Mutational analysis of a helical minibinder against an archaeal SCP2 domain-containing protein

The starting design was a 63-residue minibinder whose two helices lay against the target, an SCP2 domain-containing protein from Archaea. Every structure and every effect on binding described here was predicted by computation, and none was measured.

Target sequence: MTDLITVFEPICREVEGQIKGALGGLAGIVVKSYLPQHWIFVTETETVTFAVDSKGNASVANGTSASPDVIIGIDHKYLTEALKTRTRPSFDPKTFDLKFHTAKGRTAFNFIRKRLGL

Starting binder sequence: SSSSSAKVRREIEKLVKIAAKIIAKLRKMEEEGGDEEEIEELEEELEETMELAFYYEKYYLPP

A model of the two together, with the target as the first chain:
């Protein structure tokens, strides 16, 4: 069984590169206004938090966040396969339960997902 | 290094200012409980504005 932290590691490196690049560009002030981000992935076997800090550093850790922006309920196998293949999962409500806790979370989730091809 | 790069930079800066104004409106509406339809329209405008700014920066400015 492949744990989510292992699966997320290359995703963290890619997100980190893209966010830091955007922070250094002409639109950096806008990008900064959406950081930090905390996305909680809840599966049947694990719960992990994917985070991007105010400097664009991306990480993943076991457990939840006290200040979530997005909470994603999703099947573990479906998530791991989507992340490994970089295939956009179907975001059909029957496939996952998506809850936006902040407006900045809604905008950042859609933006980051599109730029990663997810 | 030409006037065309300077023009593109100015266009990007205008888009960033527009985005900042949209963000300010959205944050005020979040605080006060704004109209859902207007919130959705502003979010779409923000996304379009930022995508255009990033597109210009990627394809029309030197690294």
């Amino acid at each position: 069984m492949t744990d989510l932290i292992t699966v997320f590691e290359p995703i963290c490196r890619e997100v980190e590169g893209q966010i830091k690049g955007a922070l250094g560009g002409l639109a950096g002030i806008v990008v900064k206004s959406y950081l930090p981000q905390h996305w909680i992935f809840v599966t049947e076997t694990e719960t992990v938090t994917f985070a991007v800090d105010s400097k664009g550093n991306a990480s993943v850790a076991n457990g939840t966040s006290a200040s979530p922006d997005v909470i994603i309920g999703i099947d573990h196998k479906y998530l791991t396969e989507a992340l490994k293949t970089r295939t956009r999962p179907s975001f059909d409500p029957k496939t996952f339960d998506l809850k936006f806790h902040t407006a900045k979370g809604r905008t950042a989730f859609n933006f980051i997902r599109k730029r990663l091809g997810l | 290094s030409s006037s065309s790069s300077a023009k593109v930079r100015r266009e990007i800066e205008k888009l960033v200012k527009i985005a900042a104004k949209i963000i300010a409106k959205l944050r005020k509406m979040e605080e006060e409980g704004g109209d859902e339809e207007e919130i959705e329209e502003l979010e779409e405008e923000l996304e379009e504005t930022m995508e255009l700014a990033f597109y210009y920066e990627k394809y029309y400015l030197p690294p």

Along the binder's first helix, Arg9 and Ile12 rested against Leu26 in a target loop, and Val16 met the neighbouring Ala27. Binder Ala19 and Ile23 covered target Val30, with Ile23 also reaching Tyr34. Farther along, binder Arg27 hydrogen-bonded to the backbone of target Ser33, and binder Glu30 lay against target Ala103.

On the binder's second helix, Glu43 and Glu47 formed salt bridges with target Arg106 and Lys114, respectively. Binder Met50 touched target Val30, binder Glu51 touched target Phe111, and binder Phe54 sat among the target's Ala22, Val31 and Phe111. Binder Glu57 lay against target Gly25 and hydrogen-bonded to the backbone of Leu26. Each variant was made from, and compared with, the best design up to that point, here called the working design.

(1) The binder with V16W was predicted to underperform the working design. Val16, on the first helix, had fitted against Ala27 in the target loop, whereas with tryptophan the binder could not be placed reliably on the target. The large indole ring probably needed more room than this site offered.

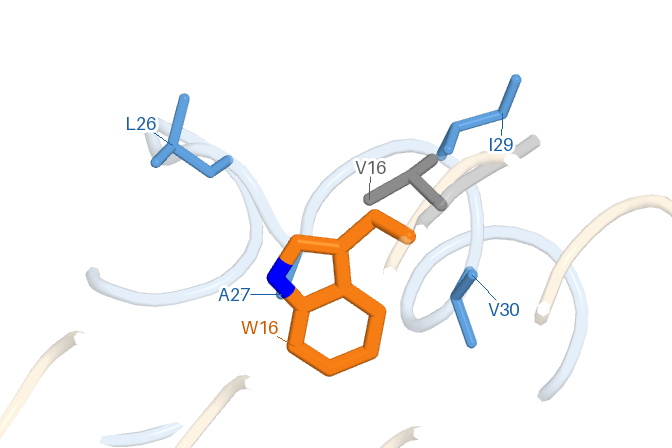
V16W beside target Leu26, Ala27, Ile29 and Val30, with the old side chain in gray, the new one in orange and target residues in blue, as in all the close-ups. Here and below, any dashes link polar atoms that lie close in one sampled model; a bond that most other predictions lack is treated as absent in the text.

(2) With M50W, the binder was expected to bind the target less avidly. Met50 had extended from the second helix to target Val30, and its replacement left the modelled binding arrangement uncertain. Methionine is slender and flexible, so it may have followed a hydrophobic surface that a broad, rigid ring could not.

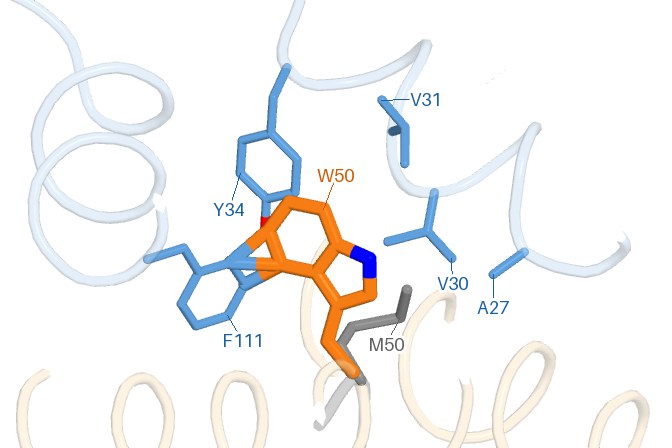
M50W with target Ala27, Val30, Val31, Tyr34 and Phe111.

(3) The predicted interaction between the target and the V16Y variant suffered. In place of valine's contact with target Ala27, tyrosine gave no dependable model of the complex. This second result with an aromatic residue suggested that position 16 lay too close to the target loop to hold a ring.

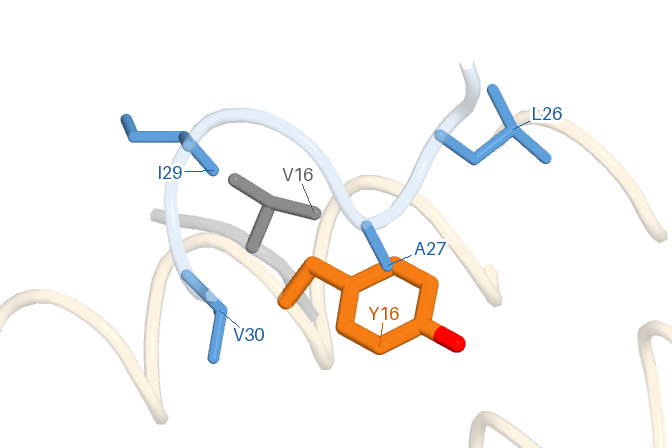
V16Y with target Leu26, Ala27, Ile29 and Val30.

(4) The binder carrying E51S roughly matched the working design in predicted binding. Glu51, on the second helix, had leaned against target Phe111, which the shorter serine only grazed. That contact apparently contributed little, and the glutamate was retained.

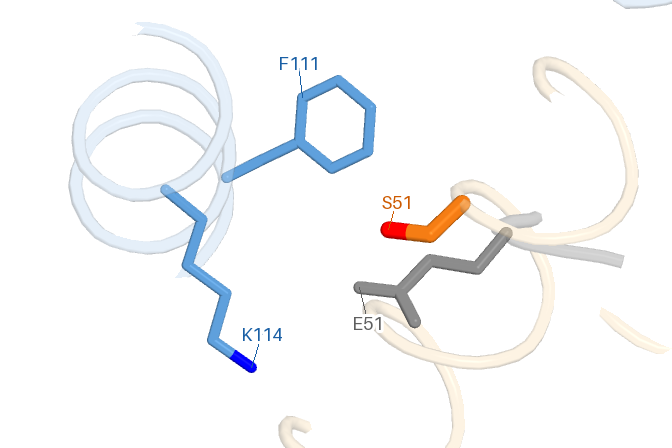
E51S with target Phe111 and Lys114.

(5) With I23S, the binder was predicted to bind the target far more avidly. Ile23, on the first helix, had made nonpolar contacts with target Val30 and Tyr34. Serine gave up Val30 but stayed against Tyr34 and formed a hydrogen bond with it. Binder Met50 also gained contacts with target Ala27 and Phe111. A small hydroxyl-bearing side chain plausibly offered the tyrosine a polar partner while letting the helices settle more closely onto the target. This variant became the working design.

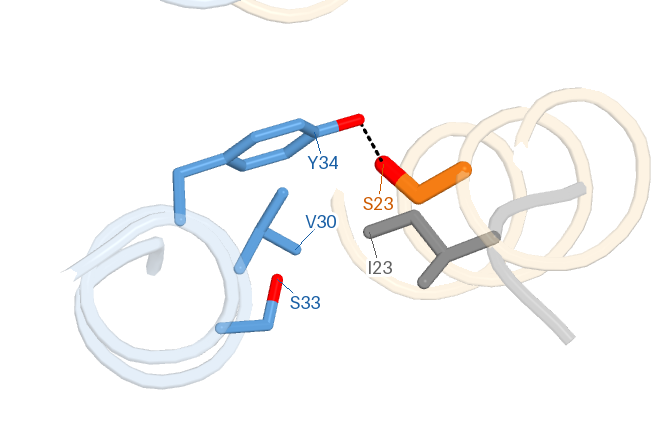
I23S with target Val30, Ser33 and Tyr34.

(6) The modelled interaction with the target weakened in the M50I variant. Met50 now spanned target Ala27, Val30 and Phe111, and isoleucine kept only the last two. A new contact between binder Glu51 and target Phe111 did not compensate. Taken with the tryptophan result, this suggested that the position needed methionine's unbranched reach as well as its hydrophobicity.

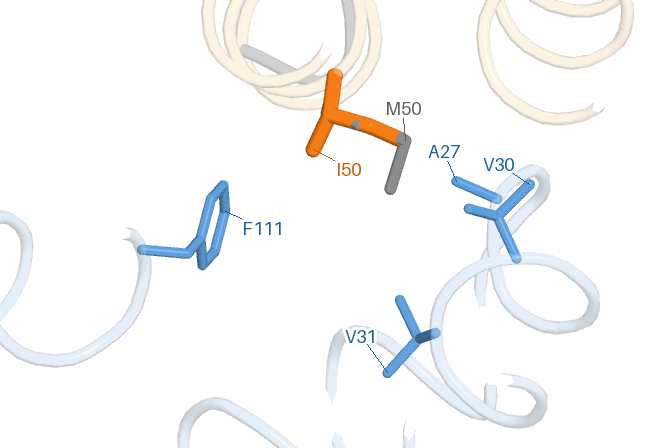
M50I with target Ala27, Val30, Val31 and Phe111.

(7) The binder with R27Q was computed to perform about as well as the working design. In that design Arg27, on the first helix, only brushed target Ser33, Tyr34 and Ala103, whereas glutamine lay against target Lys104. Exchanging one flexible polar side chain for another seemed to matter little at this loosely engaged position, and arginine stayed.

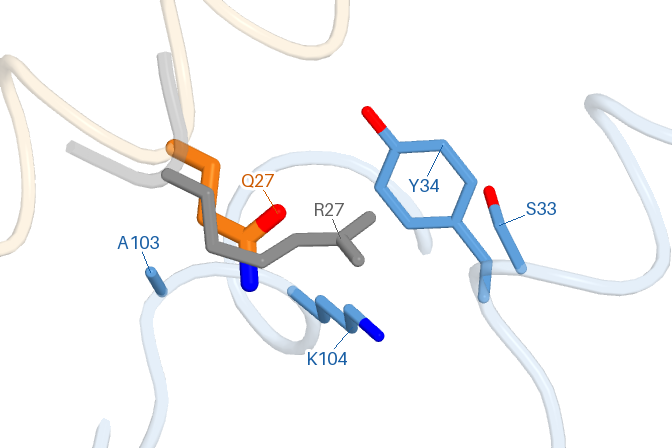
R27Q with target Ser33, Tyr34, Ala103 and Lys104.

(8) With S23E, predicted binding was less avid. Glutamate still touched target Tyr34 but lacked the hydrogen bond that serine had made to it. Binder Arg27 gained a contact with target Lys104, and binder Phe54 one with target Val31, without offsetting the loss. Since both isoleucine and glutamate fared worse than serine, the site appeared to favor a small hydrogen-bonding group over either bulk or charge.

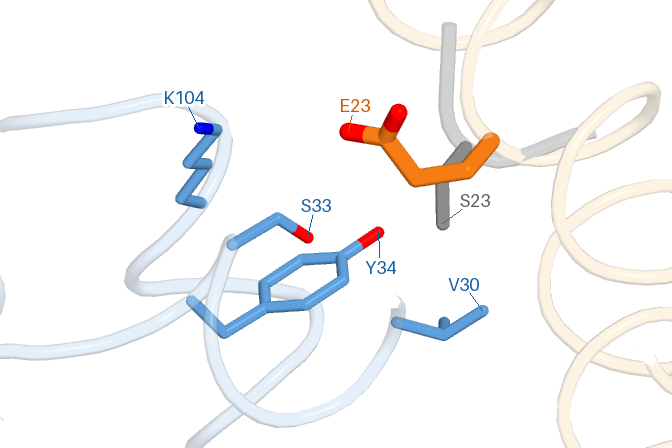
S23E with target Val30, Ser33, Tyr34 and Lys104.

(9) The interaction between the target and the E43S variant was predicted to suffer. Glu43, on the second helix, had lain along target Arg106, formed a salt bridge with it and hydrogen-bonded to target Thr107. Serine lost all of these and made only marginal contact with target Asn110. The likely cause was that it had neither the length nor the negative charge to engage the arginine.

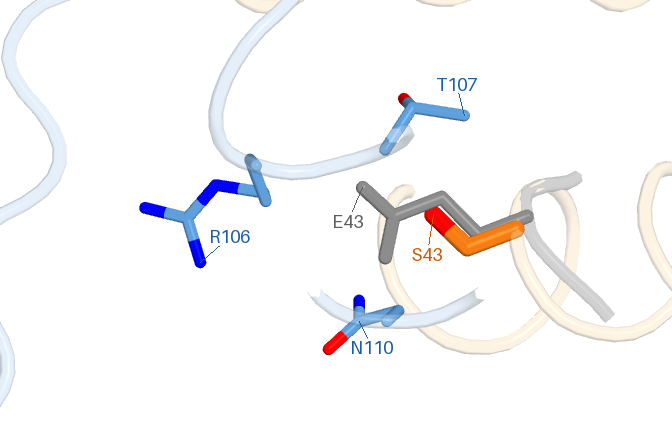
E43S with target Arg106, Thr107 and Asn110.

(10) The binder with R27H fell short of the working design in predicted binding. Histidine replaced arginine's glancing contacts with a firmer one against target Tyr34, while the hydrogen bond between binder Glu43 and target Thr107 disappeared. The ring, less adaptable than arginine or glutamine, may have shifted the binder unfavorably, although the contacts did not establish this.

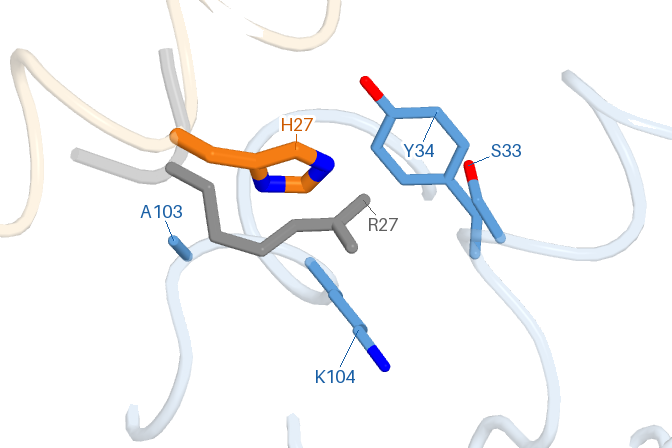
R27H with target Ser33, Tyr34, Ala103 and Lys104.

(11) With R27E, the binder was expected to bind much as before. Where arginine had been only loosely engaged, glutamate rested against target Lys104 and formed a salt bridge with it, and binder Phe54 gained a contact with target Ala27. The ion pair may have done little more than repay the cost of shedding water. Position 27 thus seemed to accept flexible polar residues regardless of charge, and the mutation was not kept.

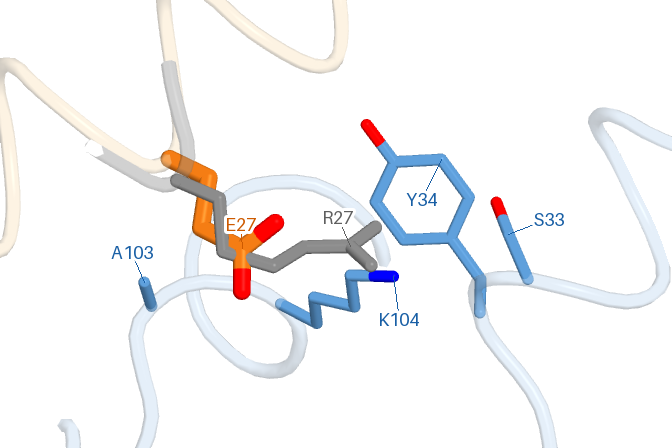
R27E with target Ser33, Tyr34, Ala103 and Lys104.

(12) The computed interaction with the target was essentially unaffected in the L61M variant. Leu61, in a loop at the binder's C-terminal end, had only skimmed target Leu26, and methionine made no persistent contact. Binder Glu30 picked up a contact with target Arg106, to no evident effect. Position 61 appeared peripheral, and leucine remained.

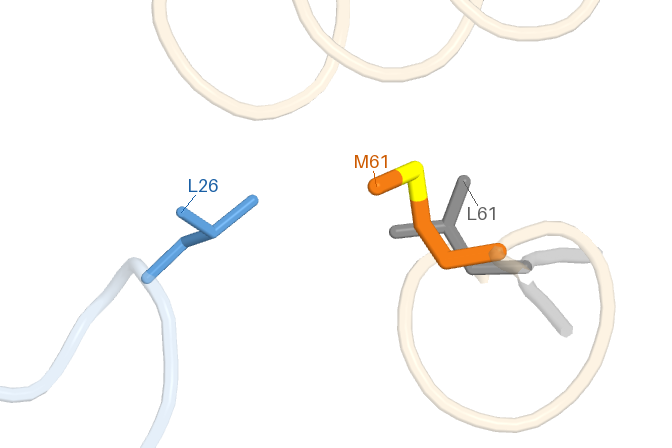
L61M with target Leu26.

(13) The binder with E57I was predicted to bind less well than the working design. Glu57, late in the second helix, had lain against target Gly25 and Leu26 and hydrogen-bonded to the Leu26 backbone. Isoleucine, whose side chain cannot make such a bond, was left just within reach of target Leu26 and Ala27. Binder Met50 also lost target Ala27, although binder Arg27 gained target Tyr34. The glutamate had probably anchored this end of the helix to the loop.

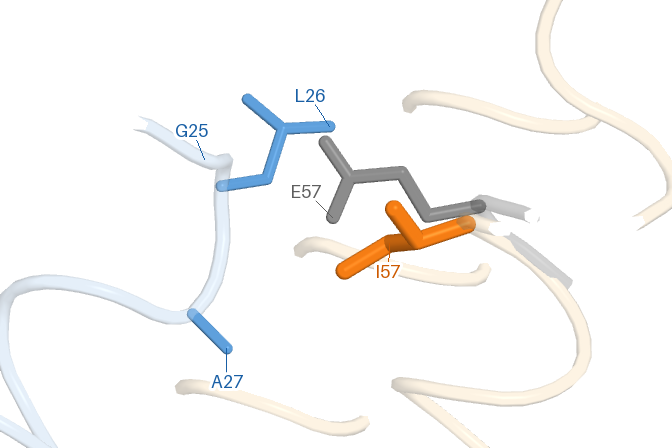
E57I with target Gly25, Leu26 and Ala27.

(14) With V16A, the binder was predicted to bind far less avidly. Alanine still touched target Ala27, as valine had, so the contacts alone did not explain the size of the loss. Removing two methyl groups may have left the interface underfilled. With both larger and smaller residues faring worse, position 16 appeared to require a close match in size.

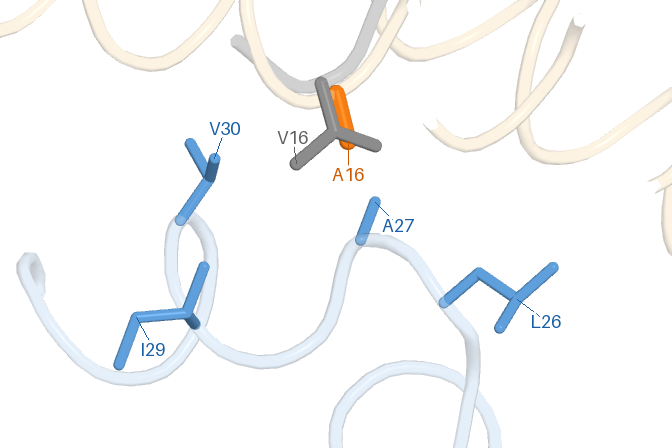
V16A with target Leu26, Ala27, Ile29 and Val30.

(15) The predicted interaction between the target and the E30V variant benefited. Binder Glu30, on the first helix, had touched target Ala103, and valine contacted both Ala103 and Arg106. Binder Arg27 also settled against target Ala103. Binder Glu43 lost its close packing with target Arg106 and its hydrogen bond to Thr107, but kept the salt bridge. A compact nonpolar side chain presumably suited the alanine's methyl group and the arginine's aliphatic stem better than a charged one. The mutation was carried forward into the working design.

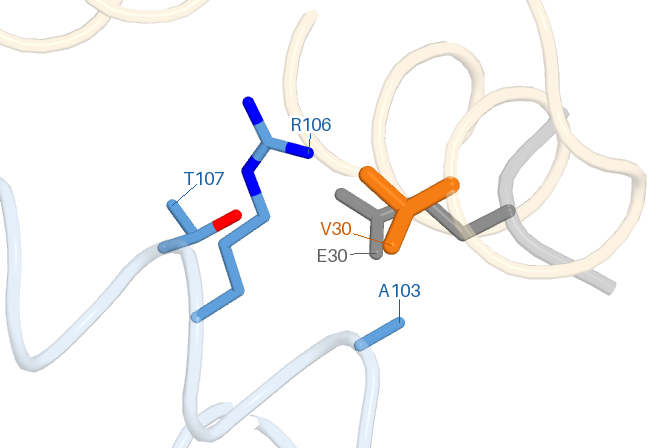
E30V with target Ala103, Arg106 and Thr107.

(16) The binder with E57W was predicted to underperform the working design by a wide margin. Tryptophan kept the contact with target Gly25 but lost both the packing against Leu26 and the hydrogen bond to its backbone. As with isoleucine, the missing bond was a likely cause, and the ring's bulk may have added to the penalty.

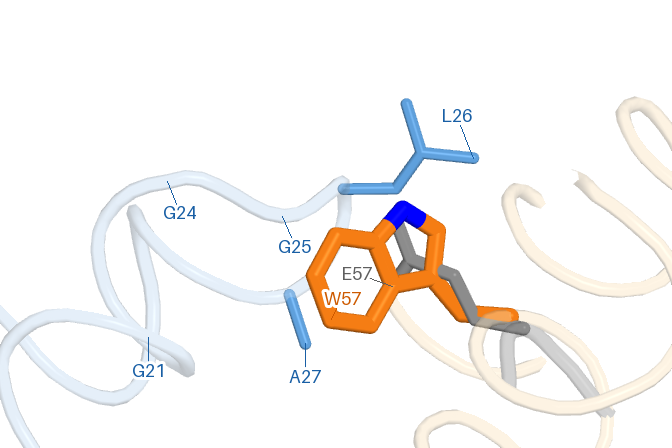
E57W with target Gly21, Gly24, Gly25, Leu26 and Ala27.

The best design overall combined I23S and E30V. It was predicted to bind far better than the starting design, and its interface was modelled with confidence.

Final binder sequence: SSSSSAKVRREIEKLVKIAAKISAKLRKMVEEGGDEEEIEELEEELEETMELAFYYEKYYLPP

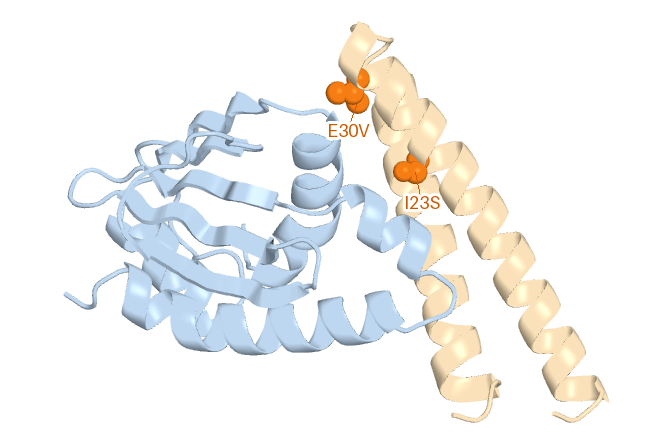
The whole final complex, with the target in pale blue, the binder in pale orange and the side chains that differ from the start as orange spheres.

Taken together, the predictions favored a closely fitted hydrophobic centre with a few well-placed polar contacts. The centre called for valine at binder position 16, against target Ala27, and a long, flexible methionine at position 50, across target Ala27, Val30 and Phe111. Around it, the preferred residues were a small hydrogen-bonding serine at 23 for target Tyr34, a compact nonpolar valine at 30 for target Ala103 and Arg106, a glutamate at 43 to pair with target Arg106, and a glutamate at 57 to bond to the backbone of target Leu26. Binder Arg9, Ile12 and Phe54 also lined the final interface, and binder Glu36 formed a further salt bridge with target Arg106, but these positions were not varied.

The predictions argued against aromatic rings at binder positions 16, 27, 50 and 57, shrinking Val16 or Glu43, isoleucine at 50 or 57, and longer side chains at 23. Binder positions 51 and 61 each tolerated the one replacement tried, and position 27 accepted flexible polar residues. The salt bridge gained there brought no clear predicted benefit, suggesting that this target rewarded fit at the key positions more than added contacts at looser ones.